The target was a DUF2505 domain-containing protein from Nocardiaceae, or possibly one domain of it: MATKLHHSIDFPCPPAQFAAAVADEQYWKDLVANVAADLSDLDSFTDEGDKVTVVLRQRVPEKNLPSMVTKIRPGDLEITRTVVWSKGEAAEGAFTAVVSGAPAKVKGSQRLIATSTGCEISFDGSVEVSIPFVGGKVEKAIAENVVQLIEAEHEYTTEWINTH

The starting design was a minibinder of 92 residues: SKFEEHKEYLLREADKEPDIEKREARKELITVALRLMKEDLGEEITVGYLEYARKNYSFEETIRFLLFLFLVFLFRRQRRARRRGLRGGGNN

Here is the predicted structure of the unmutated complex.
């Protein structure tokens, strides 16, 4: 059974400024370099005219994992995220996150919403862990981690928009 | 206890690994992951999972799941500690 998540973040900028940021390849390069773990990168940025598709690889370097982990599974821990955004002030899209070899799926949608003080990004998603007995508690733990990442990216995104 | 019996079973399975470094890492994982599961989920749920896994998963699959669970709980505890402790400067 999947655990649902819903989270919203507010920006003081007009929706057009947020929409321009997520359509800009440099925004994603800067986001990854400043918010993601060491050795994380922008794997691809594809502009199809009416939407952008972004693939990010977030890595926890092998040196930052306990030696017990790396002796069982050598190499960095990699998280692949895919984000799709339509363009414009009513932008919306989808996201997924997958950890290589893990029995977990994170997916959902996001929407850009104009507000009286700027704009809001509304996230609706689900976390599903395919482990009997413990899946629900693990799903909740992962959902909490997802919300924390969204909030860290919100902080950086605000600064990026203000300086670009 | 049932918990200790299942733990001992997994440790005996780990002893079948001929590579000493891999064997010791698996035994450490079993010990630490089961302790974390017992602390976070309780003994009854942990035993239920272990009984299910012994019946339905290979030892290698069980190790992979324990590793995944260990990482989820490890990162959860680390994130909680960071949120309480940081102002203005990052720790690693």

The site was largely hydrophobic. On one side, target M68, V69 and I72 formed a helical patch that met the binder's second and fourth helices. On the other, the target loop carrying I131, P132 and F133 met the binder's third helix, then led into a helix presenting V134, K137, V138, A141, E144 and N145. The binder's fourth helix bridged these surfaces and also reached target A102, P103 and A104. All structures here were predicted, and every verdict on binding came from scoring their interfaces, with nothing measured.

The first variant changed I to L at position 45, in the binder's third helix, where the isoleucine grazed target F133 and V134. Predicted binding was essentially unchanged, so the starting sequence remained the working design. The leucine rested against target F133 and K137, suggesting that either of these similarly sized side chains could fit.

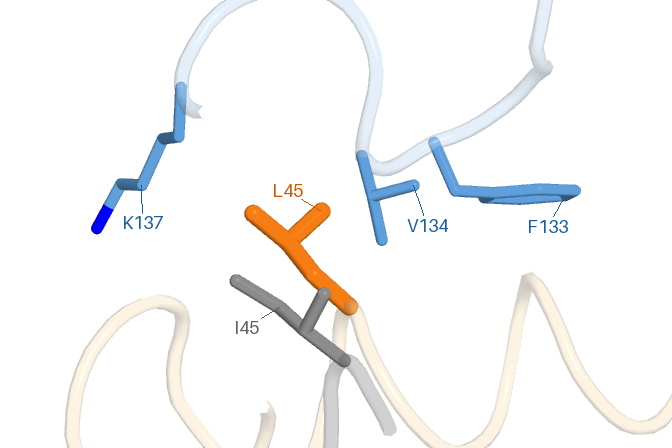
I to L at position 45 beside target F133, V134 and K137, with the old side chain gray, the new one orange and target residues blue. Dashes in these pictures mark polar contacts in a single prediction; the text counts only contacts that most of the models share.

The next variant combined E to M at position 28, L to I at position 41 and Y to M at position 49. Binder E28 had touched target M68, L41 had met target V134 and K137, and Y49 had covered target I131, F133 and V134. The calculation disfavored the set. Binder M28 still reached target M68, but I41 kept only target K137 and M49 only target V134. Thinner packing around the target loop may have been the cost, though no substitution was tested alone.

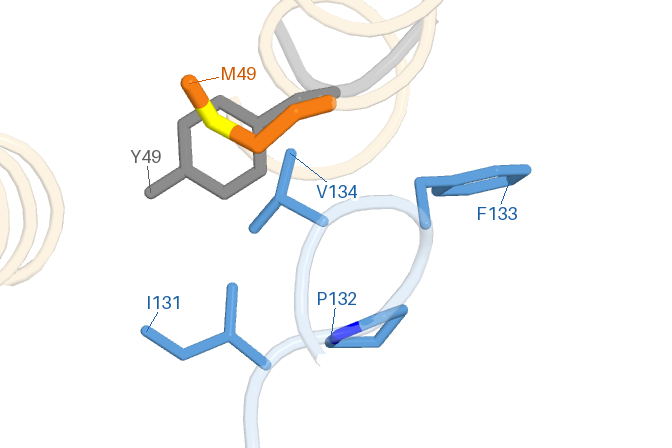
Y to M at position 49, with target I131, P132, F133 and V134.

Another variant made Y to N at position 52, L to M at position 71 and F to Y at position 75. The original residues lay, respectively, against target P132 and F133, V69 and L77, and V60 and L77. By the score it was a tie, and the working design stayed. Binder N52 kept the loop contacts, M71 only brushed the target, and Y75 hydrogen-bonded to target N145. The new polar contact may have offset lost hydrophobic packing.

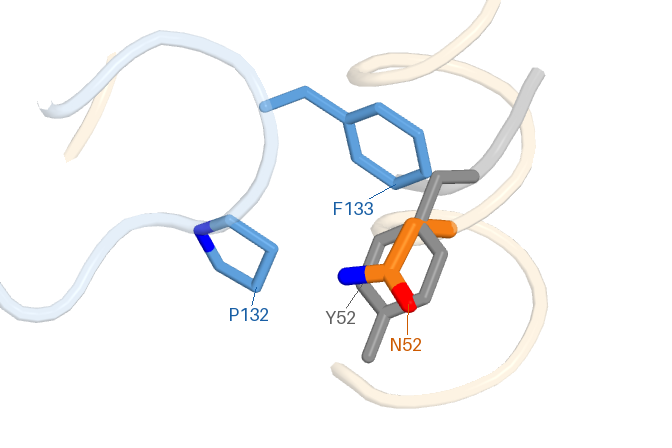
Y to N at position 52, next to target P132 and F133.

L to V at position 29 came with R to A at position 64. The leucine, in the binder's second helix, sat on target M68 and I72, while the arginine skimmed target G101. Predicted binding was reduced. The valine kept the same partners and the alanine had no consistent contact. A shorter side chain may have filled the hydrophobic patch less well, but removing the arginine could also have mattered.

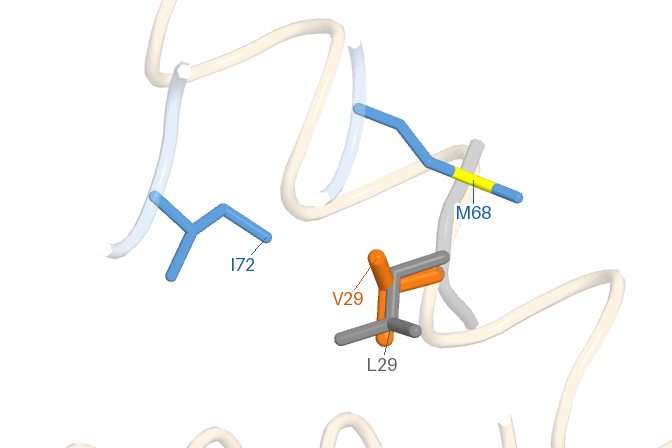
L to V at position 29, facing target M68 and I72.

E to M at position 28 appeared again, now with I to R at position 63 and R to Y at position 80. Binder E28 had leaned on target M68, I63 had lightly touched target I72, and R80 had formed a salt bridge with target E144. This variant was inferior by the score. The methionine kept its neighbor and the new arginine paired with target D76, but the tyrosine found no lasting partner. Losing the bridge to target E144 was a plausible cause, although the methionine had now featured in two disfavored sets.

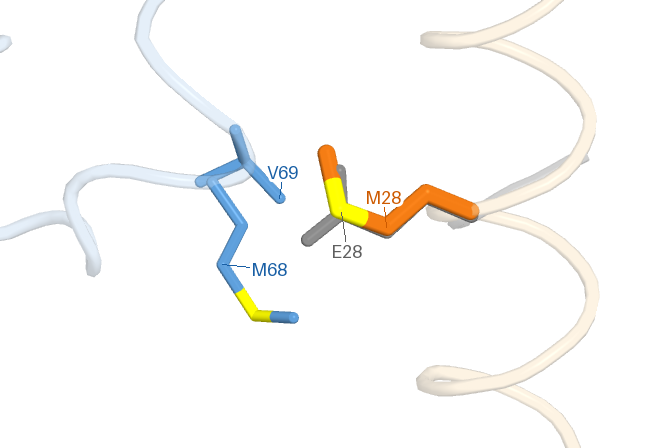
E to M at position 28 near target M68 and V69, with the old binder laid onto the new pose.

In the binder's first helix, E to L at position 8 replaced a residue that made no regular contact with the target. The calculation had no real preference, and the glutamate stayed. The leucine was equally uninvolved, which probably explained why trading a charge for a hydrophobic group mattered so little.

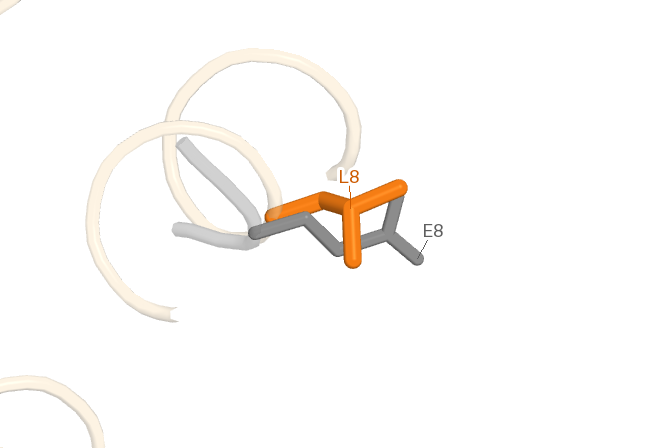
E to L at position 8, with no target residue near enough to draw.

E to R at position 28 was then paired with F to S at position 68. The glutamate touched target M68, while the phenylalanine, on the fourth helix, nestled among target A102, P103, A104, V129, I131 and V138. Predicted binding was sharply reduced. The binder could not be placed reliably, so no new contacts could be read. A small polar serine would be expected to fill that hydrophobic pocket poorly, but the arginine's share of the loss was unknown.

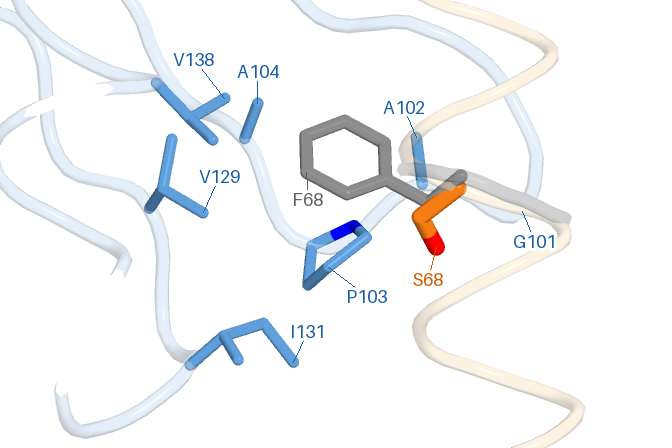
F to S at position 68, with target residues including A102, P103, A104, V129, I131 and V138.

The following variant carried L to F at position 36 and L to V at position 69. Binder L36 had no stable target contact, whereas L69 pressed against target I131 and V138. The calculation favored the pair, and it became the working design. Neither new side chain touched the target consistently, though binder D40 gained a backbone hydrogen bond to target K137. The helices may have settled differently, but the contacts did not clearly explain the gain.

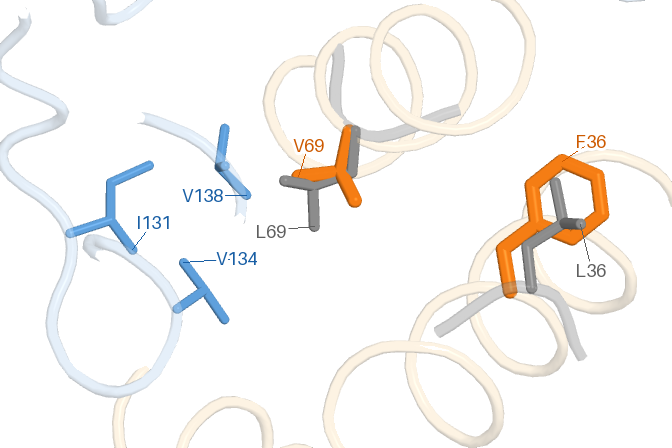
L to V at position 69 and L to F at position 36, with target I131, V134 and V138.

On that background came D to E at position 40 and N to R at position 91. The aspartate made the backbone hydrogen bond to target K137, and the asparagine, in the binder's tail, had no fixed partner. Predicted binding stayed about level, and neither substitution was kept. The glutamate preserved the bond, as might be expected of a backbone interaction, and the arginine remained unengaged.

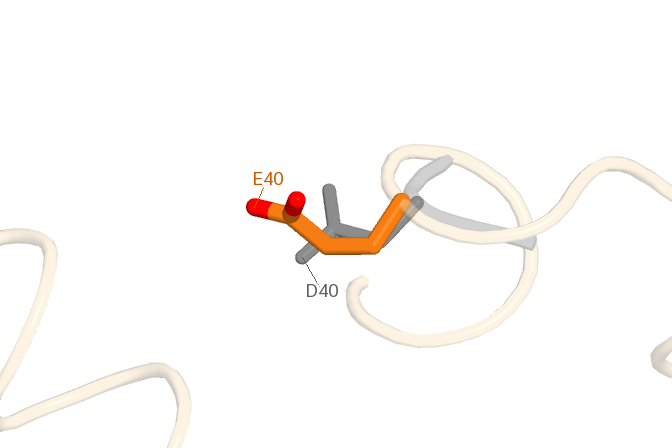
D to E at position 40, with no target residue within drawing distance.

Two neighbors in the second helix changed next, A to L at position 25 and R to Q at position 26. The alanine sat against target M68, K71 and I72, and the arginine against target I72. The variant was strongly disfavored by the calculation. Both positions kept their partners and binder E21 gained a salt bridge to target K71, but binder F68 lost target V129. Leucine may have been too bulky for a close approach, shifting the binder, although the glutamine could not be cleared of blame.

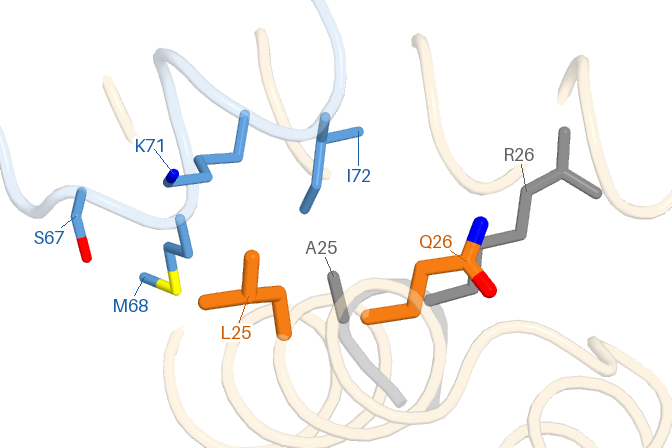
A to L at position 25 and R to Q at position 26, beside target S67, M68, K71 and I72.

F to S at position 68 was also tried alone. In the working design, the ring contacted target A102, P103, A104, V129 and V138. Predicted binding fell, and the phenylalanine was retained. The serine made only glancing contact with target A102 and P103, and binder D40 lost its hydrogen bond to target K137. With the substitution isolated, the likeliest reading was that this pocket needed a large hydrophobic occupant.

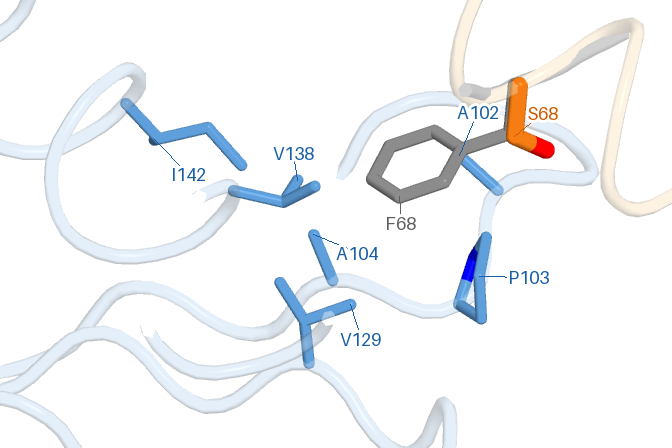
F to S at position 68, among target A102, P103, A104, V129, V138 and I142.

A helical turn away, F to D at position 65 replaced a ring that by then lay on target I131 and V134. The result was superior by the score and became the working design. The aspartate still touched target I131, and binder V69 now reached target V138. No salt bridge appeared, so the benefit may have come from removing bulk and letting the fourth helix seat more comfortably.

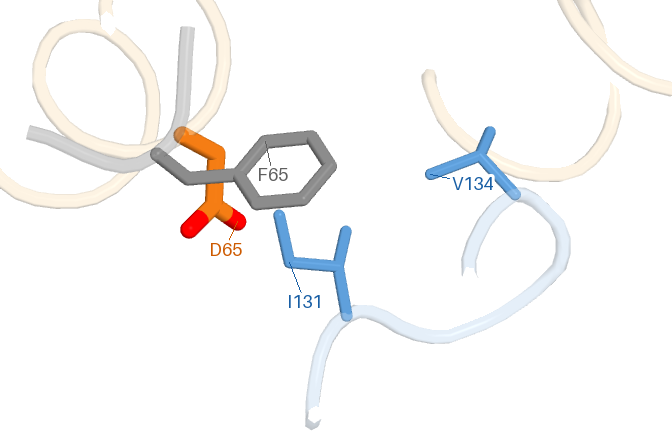
F to D at position 65, alongside target I131 and V134.

In the third helix, G to K at position 48 accompanied Y to E at position 52. The glycine had just grazed target F133, and the tyrosine had rested on target P132 and F133. Predicted binding was about the same, so the pair was left behind. The lysine lay against target F133 and the glutamate kept the tyrosine's partners. Together with the earlier asparagine, this suggested that position 52 did not require a ring.

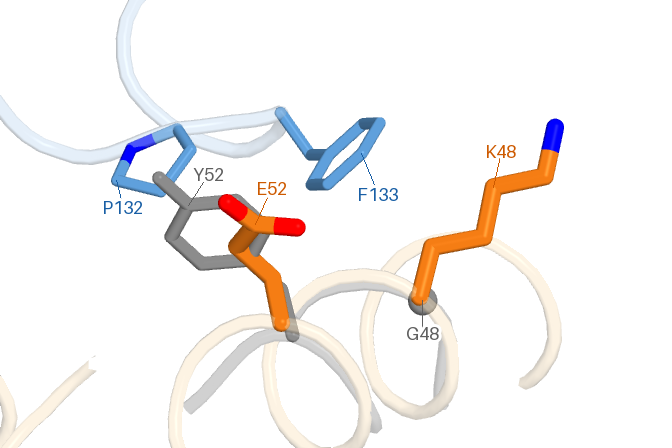
Y to E at position 52 and G to K at position 48, with target P132 and F133.

F to W at position 70 was combined with N to Q at position 92. The phenylalanine met target P66, M68 and V69, while the terminal asparagine had no persistent contact. This variant was far inferior by the score. The tryptophan kept the same neighbors, but binder L74 lost target P66, F75 lost target L77, and Y49 lost target V134. Since the glutamine remained unengaged, the larger ring was the likelier cause, perhaps wedging the surfaces apart.

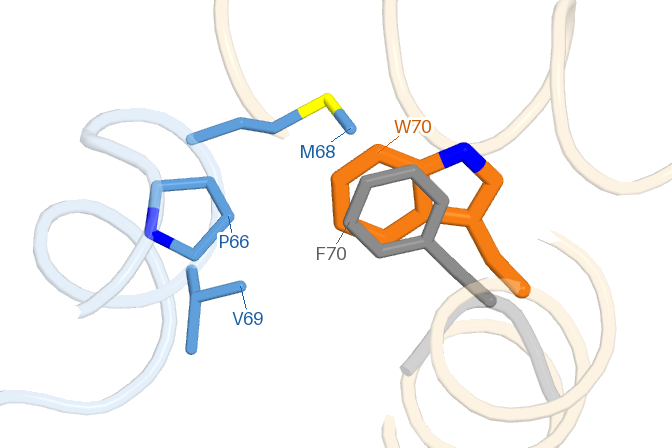
F to W at position 70, against target P66, M68 and V69.

Back in the second helix, a variant made K to L at position 22 and R to Y at position 26. The lysine had brushed target K71 and the arginine had leaned on target I72. Predicted binding improved, and both substitutions entered the working design. Leucine and tyrosine each contacted target I72. They plausibly gave it a more hydrophobic cover while removing positive charge near target K71, though their separate contributions were unresolved.

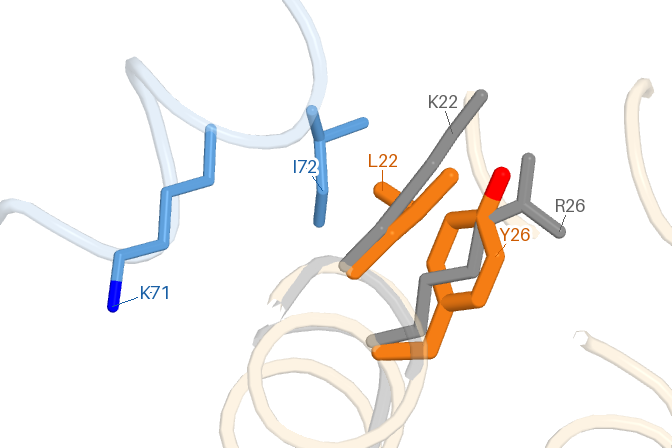
K to L at position 22 and R to Y at position 26, near target K71 and I72.

I to L at position 45 then returned, alongside F to L at position 73 and R to W at position 79. Binder I45 touched target F133, F73 touched target V138, and R79 hydrogen-bonded to target N145 and the backbone of target A141. The calculation favored the combination, and all three were kept. The tryptophan spread across target N145, Q148 and L149, while binder L45 met target K137 and L73 skimmed target A141. Binder M37, L41 and V72 also gained contacts along that target helix, though binder Y49 lost target F133 and V134. Broader packing may have outweighed the arginine's hydrogen bonds, but the credit belonged to the set.

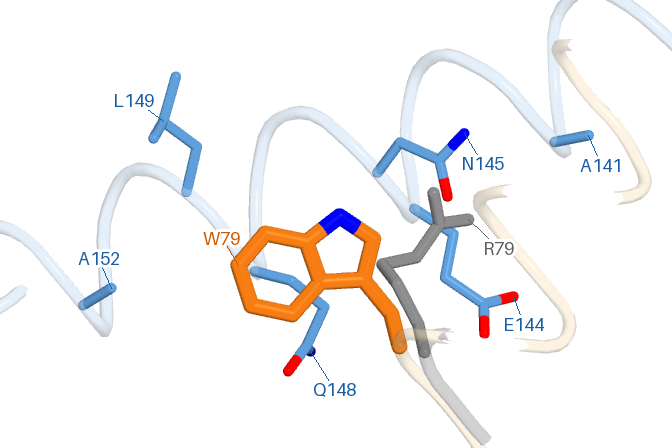
R to W at position 79, with target A141, E144, N145, Q148, L149 and A152.

That variant was the best overall, with a confidently modelled interface and predicted binding greatly improved over the start: SKFEEHKEYLLREADKEPDIELREAYKELITVALRFMKEDLGEELTVGYLEYARKNYSFEETIRDLLFVFLVLLFRRQWRARRRGLRGGGNN

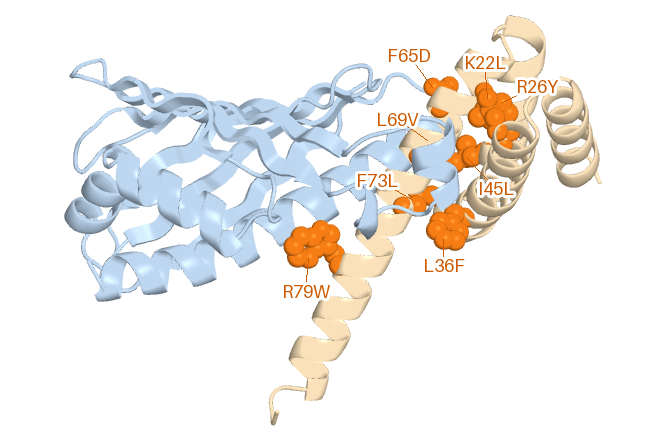
The whole final complex, with the target pale blue, the binder pale orange and side chains that differ from the start as orange spheres.

Taken together, the predictions favored a hydrophobic fourth helix as the core of the binder's interface. The clearest requirement was a large nonpolar side chain at position 68, where phenylalanine filled the pocket by target A102, P103 and A104. Binder F70 covered target P66, M68 and V69, with binder L67, L71, V72, L74 and F75 extending the packing. Further along, the best design placed tryptophan at position 79 against target N145, Q148 and L149, and arginines at positions 80 and 83 opposite target E144.

On the flanks, the favored design surrounded target M68 and I72 with a small alanine at binder position 25, leucines at 22 and 29, and tyrosine at 26. Binder L41 held target V134 and K137, and binder Y49 lay on the adjoining loop, while position 52 accepted polar replacements.

The predictions argued against a small polar residue at binder position 68. Less certainly, because the substitutions came in groups, they also argued against enlarging positions 25 or 70, trimming 29 or 49, and replacing E28 or R80. More hydrophobic bulk was not always favored: aspartate outscored phenylalanine at position 65, and the best design carried smaller side chains at 69 and 73.